# Fitting a minibinder to an ester cyclase

How can a highly charged little protein grip a surface that mixes oily side chains with scattered charges? This site on an ester cyclase from Actinomycetota presents aromatic and aliphatic groups to be covered, alongside polar groups that need either water or a partner. All structures and binding outcomes here come from computation rather than measurement.

Target sequence: MPVILPDANPDGDTEETRRVFVEFMVGQERDFPYPPDDSWKGRMRALVEEYCDPDIVIRNVPVRSPGRDGYADFLVALGMAYPDGQTSFNLIAADGDTVASKWTFRATQQSAHFEHGAAGQKIEIDGMSFARVRGGKLVEYYSLADKLAWAKQLGIVDQSVEL

Starting binder, 77 residues: RRRRFDFDDDDEDFDDYDFDDYLEYVRREIRRGKLLPEEAAELIDLAFDAFMSEVLYGDFSRFRPSFRDIRRRLRRR

Predicted complex (target, then binder):
């Protein structure tokens, strides 16, 4: 089975890449626990403006428009949907202009849109993200969440199910 | 709570089901135990997309899957 490795000498500054990513992630969680208000929304948009390229490419994240504006809208919507949301990073590994991370998102389900996973349900979802940093700003972001764990916690799939 | 949908009903070719109806359908289909693992995974992917659409933006009714698309994905069996 062939293995194809990345370039041995990637572009970018590993320490800057890690620092930019960590600063951006930490900046998103400064007001926990807090119901969002206009001040919080403004701080989130300012954070995205500071750390994200205007044309940042967002992959596998449910944005409604491209670039930095769409990503800011998503982050605001996520904070409104999960005001007590917390992300714990289990691993952050940077190499050149790329950073990979493994995280766990914990929150309380606020929506009562369906019979399962009623308001008050605790959510704990593992995932991974990849980002690329150039010129001190994120230029690419990709995220992947454990959808089976999500489905089990919301009662869409029985806990015993193995796929 | 609205009347239950049956996505296998040939008379059902309308797209007025809501988010809760869709998730209940997904839950029942998986519980039936007749889906192949990849079909169940695909249905969970659709449920996740529907959930994110509604919870983040309140727009499931605009982006909900059509009956035709759902039937096509499940007809592989």
């Amino acid at each position: 089975m062939p293995v194809i490795l990345p370039d041995a000498n990637p572009d970018g500054d590993t320490e800057e890449t890690r620092r930019v990513f960590v600063e951006f992630m930490v900046g998103q969680e400064r007001d926990f626990p807090y119901p969002p208000d206009d001040s919080w929304k403004g701080r989130m948009r300012a954070l995205v403006e500071e750390y994200c390229d205007p044309d940042i490419v967002i992959r596998n994240v449910p944005v409604r428009s491209p670039g930095r504006d769409g990503y800011a809208d998503f982050l605001v919507a996520l904070g409104m949907a999960y005001p007590d949301g917390q992300t714990s990073f289990n691993l952050i590994a940077a190499d050149g202009d790329t950073v990979a991370s493994k995280w766990t998102f914990r929150a309380t389900q606020q929506s009562a849109h369906f019979e399962h996973g009623a308001a008050g349900q605790k959510i704990e979802i593992d995932g991974m993200s990849f980002a690329r940093v150039r010129g001190g700003k994120l230029v690419e972001y990709y995220s992947l969440a454990d959808k089976l764990a999500w489905a089990k916690q919301l009662g869409i799939v029985d806990q015993s199910v193995e796929l | 709570r609205r009347r239950r949908f049956d996505f296998d009903d040939d008379d059902e070719d309308f797209d007025d089901y809501d988010f809760d109806d869709y998730l209940e359908y997904v839950r029942r289909e998986i519980r039936r135990g007749k889906l192949l693992p990849e079909e169940a995974a695909e249905l969970i992917d659709l449920a996740f997309d529907a959930f994110m659409s509604e919870v983040l933006y309140g727009d499931f009714s605009r982006f909900r899957p059509s009956f035709r698309d759902i039937r096509r994905r499940l007809r592989r069996r």

The binder approaches mainly with two helices. Helix 2 lies against target H113, F114, H116 and I156 to D158. Helix 3 runs from target L163, past K147 and W150, to the patch around P62 and A77. Each mutant is made from the running best and compared with it.

## 1. A40->K

The A40->K mutant shows better predicted binding. In helix 3, the binder's alanine rests against target L163, whereas lysine hydrogen-bonds to the backbone of target E162. Its long, flexible side chain plausibly helps by reaching a partner that alanine cannot. Elsewhere, binder D49 gains a salt bridge to target K147, and binder S53 loses its hydrogen bond to target R64. K40 is carried forward.

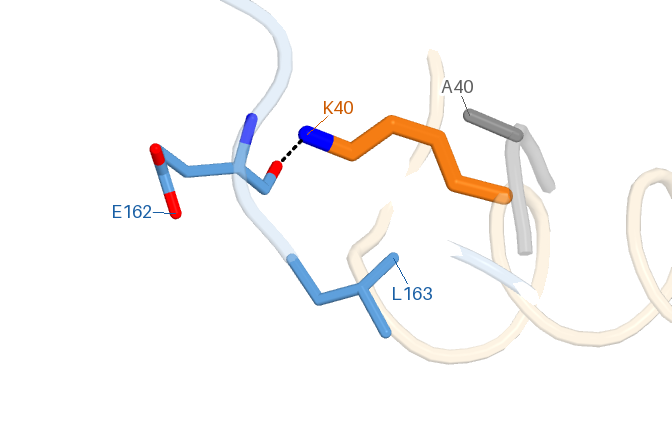
A40->K beside target E162 and L163, with the old side chain gray, the new one orange and target residues blue. Throughout, dashed lines are the polar contacts of just the one model drawn; the text follows the consensus of the predictions, so the two can differ.

## 2. F19->L

F19->L is predicted to enhance affinity. The phenylalanine in binder helix 2 only grazes target H113, and leucine makes no lasting target contact, so the contacts do not explain the gain. L19 joins the running best.

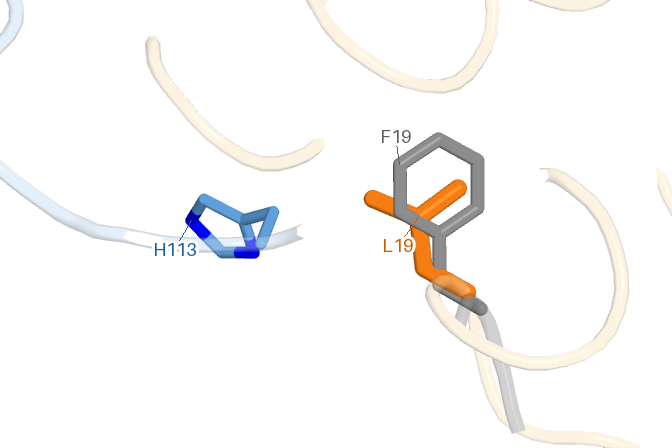
F19->L shown with target H113.

## 3. I44->Y

The modelled interaction of the I44->Y mutant loses strength against the running best. Isoleucine in helix 3 nestles against target K147, L148 and V157. Tyrosine keeps the latter two but trades K147 for target V161 and L163, while binder P37, A41 and A47 lose contacts. The larger ring may disturb how the helix sits. I44 stays.

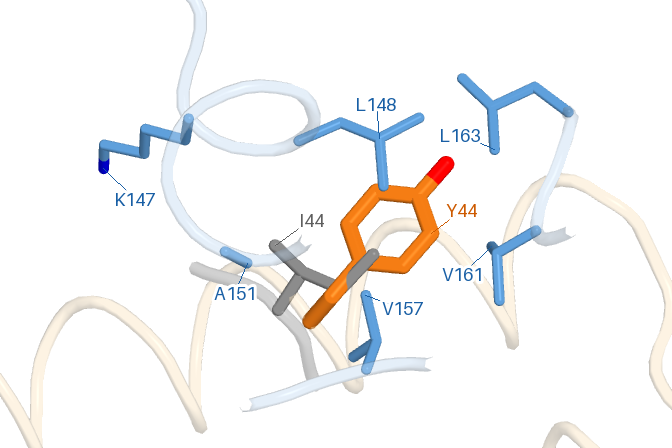
I44->Y among target K147, L148, V157, V161 and L163.

## 4. F5->N

Computed against the running best, F5->N comes out flat for binding. Neither the aromatic ring nor the small amide steadily touches the target from this binder loop, which probably explains the indifference. The mutation is not kept.

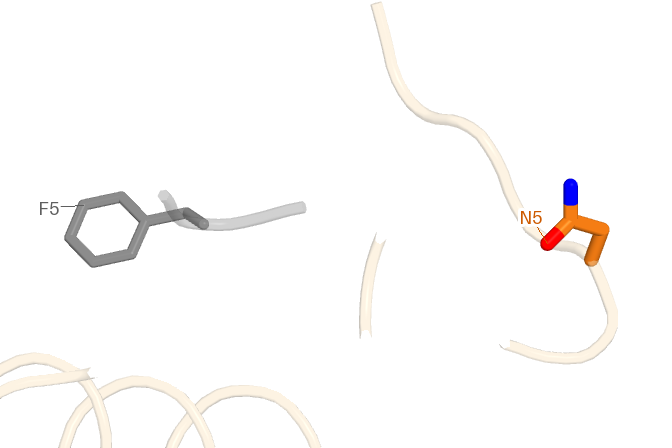
F5->N, with the old binder overlaid on the new pose and no target residue near enough to draw.

## 5. L23->Q

With L23->Q, affinity is expected to stay put. Leucine in helix 2 touches target F114 and I156; the more polar glutamine keeps only I156. Binder R27 gains hydrogen bonds to target H116 and the backbone of G155 and I156, while losses include the salt bridge from binder D45 to target K147. These shifts may offset one another. L23 remains.

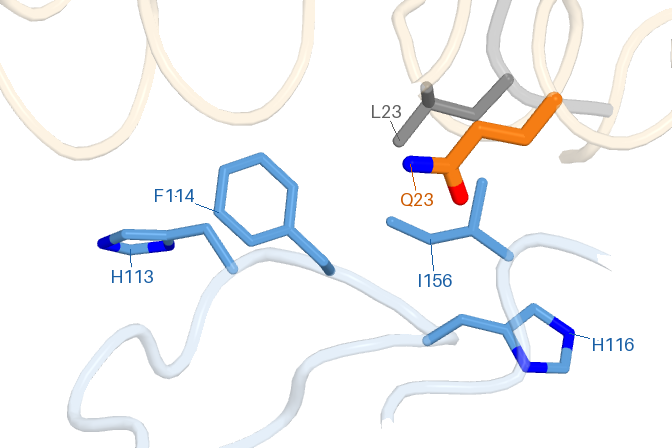
L23->Q with target H113, F114, H116 and I156.

## 6. D20->A

The D20->A mutant shows unchanged binding in the prediction. Aspartate in helix 2 leans on target F114, while alanine merely brushes that residue and H113. A carboxylate therefore seems dispensable here, although the running best retains D20.

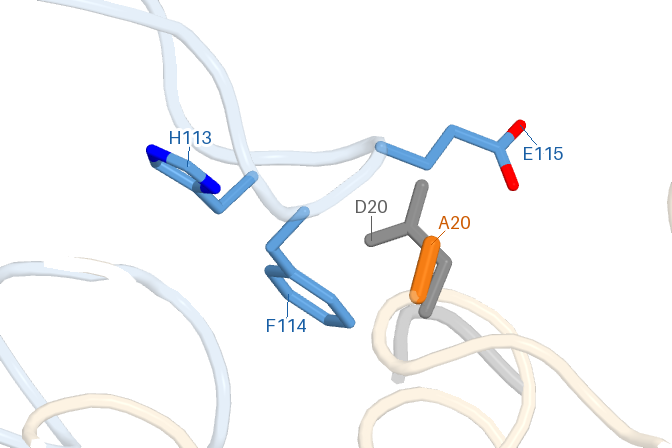
D20->A beside target H113, F114 and E115.

## 7. F48->Y

F48->Y is predicted to preserve affinity. Either ring extends from helix 3 to lie against target K147 and W150. Tyrosine's extra hydroxyl finds no steady hydrogen-bond partner on the target, and apparently neither helps nor hinders. The mutation is set aside.

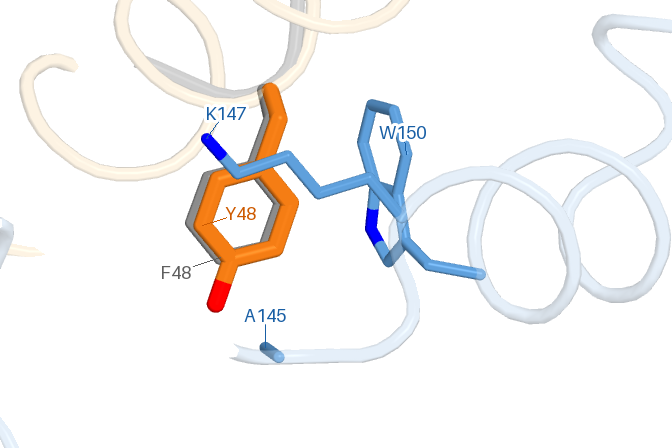
F48->Y with target A145, K147 and W150.

## 8. A41->H and R62->F

With A41->H and R62->F together, the computed interaction weakens. Binder A41, in helix 3, fits against target L163, which histidine hardly touches. Binder R62, in helix 4, hydrogen-bonds to the backbone of target V63; phenylalanine's side chain cannot, and only skims target R64. Either loss could be responsible, and both mutations are dropped.

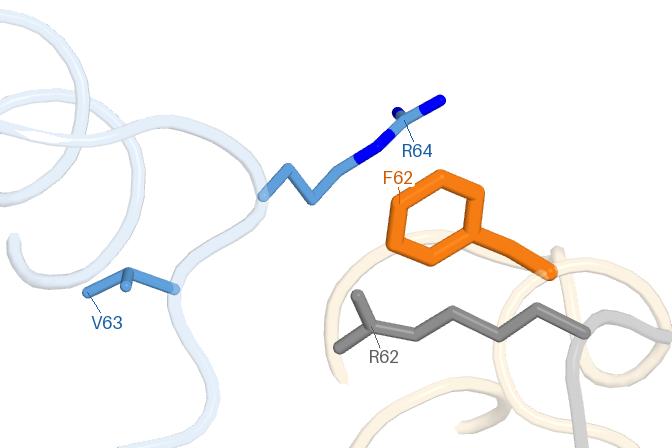
R62->F near target V63 and R64.

## 9. R31->K

The computed outcome of R31->K is neutral for binding. Arginine in helix 2 forms a salt bridge with target D158 that the shorter lysine does not sustain, while binder I30 gains contact with target V157. The bridge may be worth little, since pairing charges costs them some hydration. R31 stays.

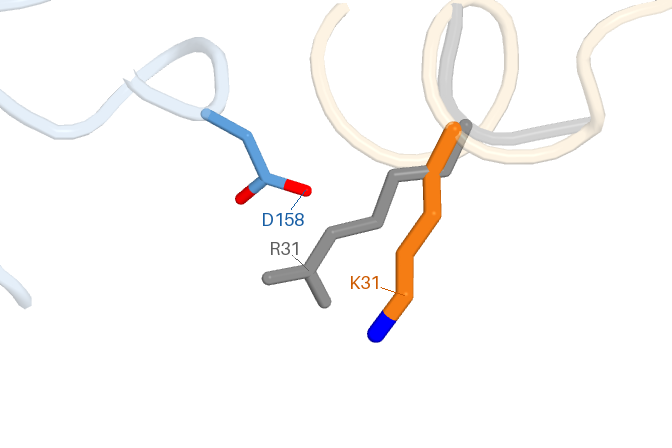
R31->K shown with target D158.

## 10. F5->T

After F5->T, predicted affinity holds steady. Threonine, like phenylalanine and asparagine, finds no persistent target contact, reinforcing the inference that this loop position contributes little. The running best is unchanged.

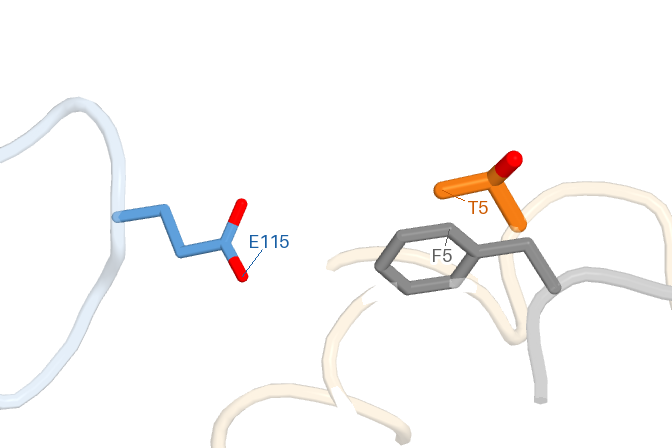
F5->T shown with target E115.

## 11. L19->Q and F51->L

The mutant carrying L19->Q and F51->L shows far poorer predicted binding. Glutamine in helix 2 gains a hydrogen bond to the backbone of target H113 and touches F114, where leucine has no steady contact. In helix 3, binder F51 lies on target W150 and L154, but its replacement meets F114 and I156 instead. Losing a broad ring from this hydrophobic patch is a plausible cause, though the mutations are not tested apart. Neither is kept.

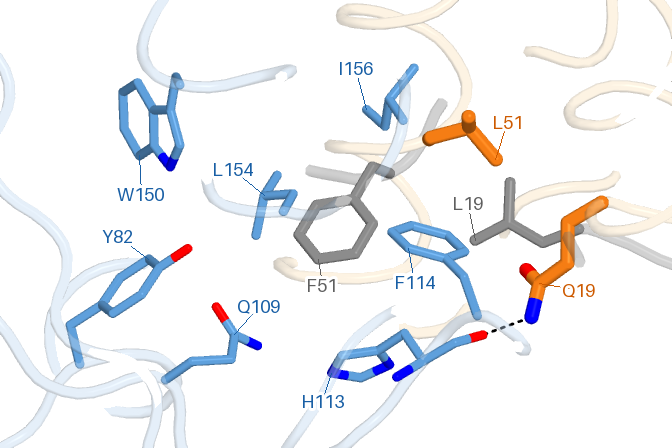
F51->L and L19->Q with target H113, F114, W150, L154 and I156.

## 12. F48->I and E54->M

The pair F48->I and E54->M is predicted to enhance affinity. Both sit in helix 3. Isoleucine keeps the ring's contacts with target K147 and W150 and adds A151, suggesting that a compact, branched shape fits well. Binder E54 touches target H113, whereas methionine has no steady partner. Target W150 also exchanges binder A47 and F51 for M52. Better packing or removal of a charge could help, so credit belongs to the pair. Both are carried forward.

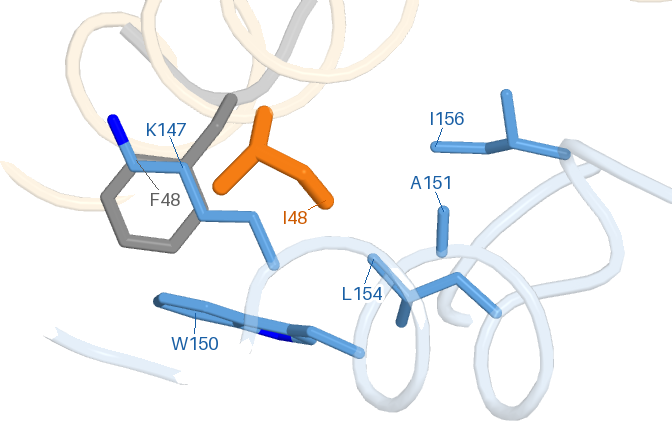
F48->I among target K147, W150, A151, L154 and I156.

## 13. R1->Q and I44->Y

The modelled interaction loses strength with R1->Q and I44->Y. The binder's first residue has no lasting target contact in either form. At position 44, tyrosine gives up target K147 and L148, keeps V157, and again reaches V161 and L163. The resemblance to mutant 3 points toward a poorly fitting ring. Both mutations are discarded.

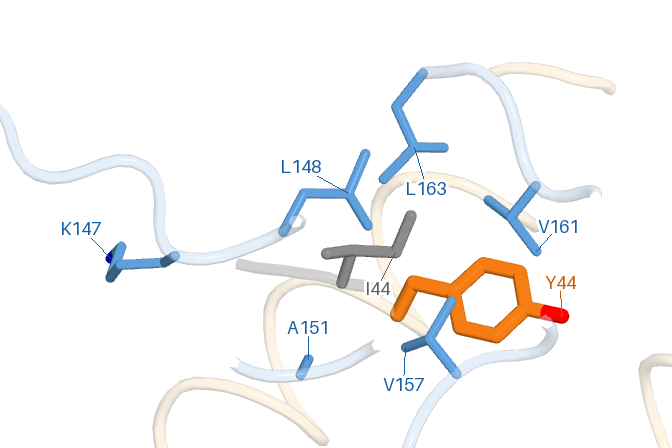
I44->Y with target K147, L148, V157, V161 and L163.

## 14. R1->Q

Computed alone against the running best, R1->Q is flat for binding. Neither arginine nor glutamine engages the target from the terminal loop. This separates the previous pair and supports tyrosine as the source of that loss. R1 remains.

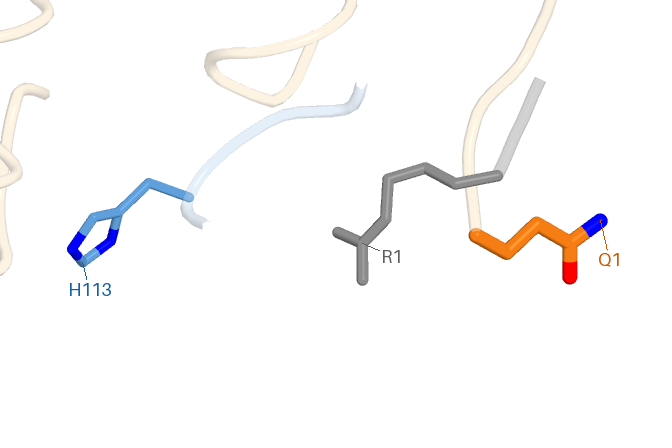
R1->Q shown with target H113.

## 15. F51->A and Y57->F

With F51->A and Y57->F, affinity is expected to decrease. Both mutations trim helix 3. Binder F51 now rests on target Q109 and L154, while alanine meets W150 and I156 with much less surface to offer. At binder position 57, phenylalanine still touches target R64 and A77 but lacks tyrosine's hydroxyl, and the hydrogen bond to the backbone of target P62 disappears. Either change may be costly; neither is kept.

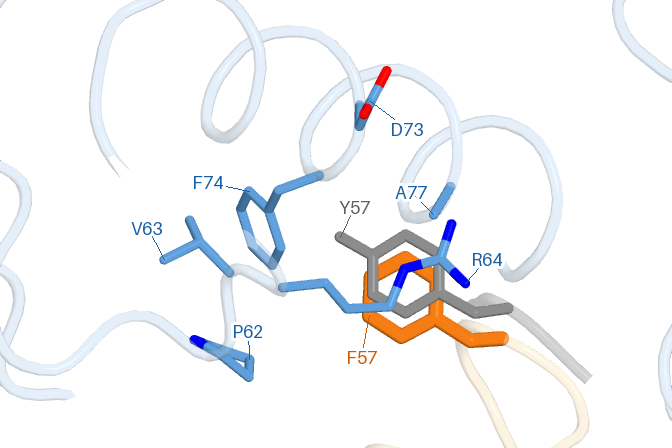
Y57->F beside target P62, R64, F74 and A77.

## 16. R1->S and V26->P

The mutant with R1->S and V26->P shows poorer computed binding. Binder position 1 still makes no steady contact. Binder V26 only grazes target I156, but it sits within helix 2, where proline cannot donate the usual backbone hydrogen bond. Helix distortion could explain why binder D20 leaves target F114 and binder D45 leaves target K147, though proline is not tested alone. The running best stands.

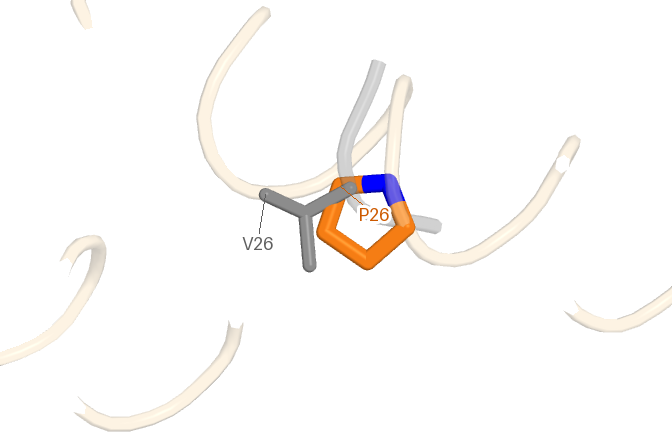
V26->P, with the old binder overlaid on the new pose and no target residue within drawing range.

## 17. D45->S and I48->F

Together, D45->S and I48->F are predicted to lower affinity. In helix 3, serine replaces aspartate's salt bridge to target K147 with a hydrogen bond. Restoring phenylalanine keeps target K147 and W150 in contact but forfeits A151. This fits a preference for isoleucine, yet the lost charge pairing could equally account for it. D45 and I48 stay.

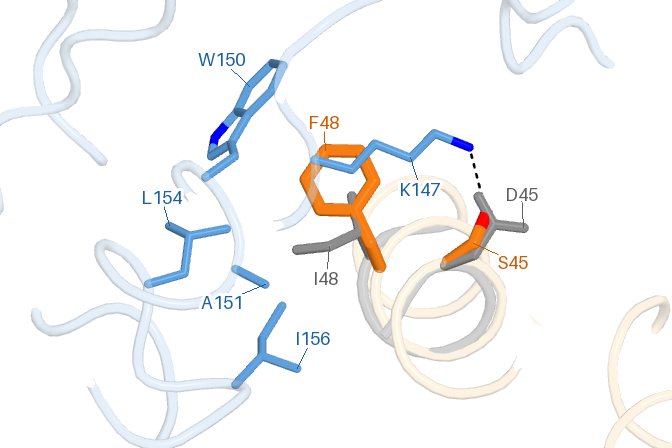
I48->F and D45->S with target K147, W150 and A151.

## 18. D20->Y and K40->W

The predicted interaction of the D20->Y and K40->W mutant is weaker than that of the running best. Tyrosine in helix 2 still touches target F114 but loses aspartate's hydrogen bond to the backbone of target E115. Tryptophan in helix 3 meets target V161, giving up lysine's bond to E162 and contact with L163. Mutants 1 and 6 make the loss of lysine the likelier cause, although added bulk at position 20 may also matter. Neither mutation is kept.

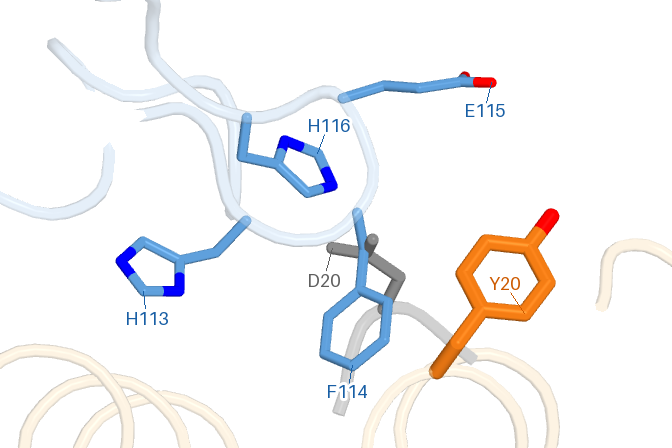
D20->Y beside target H113, F114, E115 and H116.

## What this target wants from a binder

The overall best is mutant 12, which carries F19->L, A40->K, F48->I and E54->M. Its predicted binding is far better than the starting design's, and its interface is modelled with confidence.

Final binder: RRRRFDFDDDDEDFDDYDLDDYLEYVRREIRRGKLLPEEKAELIDLAIDAFMSMVLYGDFSRFRPSFRDIRRRLRRR

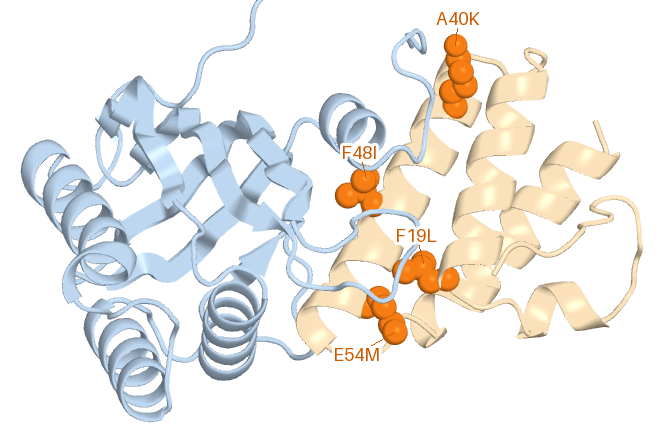
The final complex, with the target pale blue, the binder pale orange and side chains that differ from the start as orange spheres.

The predictions favor a hydrophobic face along binder helix 3. Branched I44 and I48 fit around target K147, L148, W150 and A151, while aromatic F51 covers target L154 and Y57 bonds to the backbone of target P62. Support for I48, F51 and Y57 comes from paired mutations, so it is less direct. Binder M52, V55 and L56 extend this face but are untested.

Around that face, the predictions favor lysine at binder position 40, reaching the backbone of target E162, and probably an acid at 45 opposite target K147. Helix 2 appears more forgiving: leucine is preferred to phenylalanine at 19, and alanine at 20, glutamine at 23 and lysine at 31 are each tolerated. Loop positions 1 and 5 seem to matter little.

The clearest thing to avoid is tyrosine at binder position 44. More tentatively, the predictions disfavor shrinking F51, placing proline within helix 2, and replacing side chains that bond to the target's backbone with rings that lose those bonds.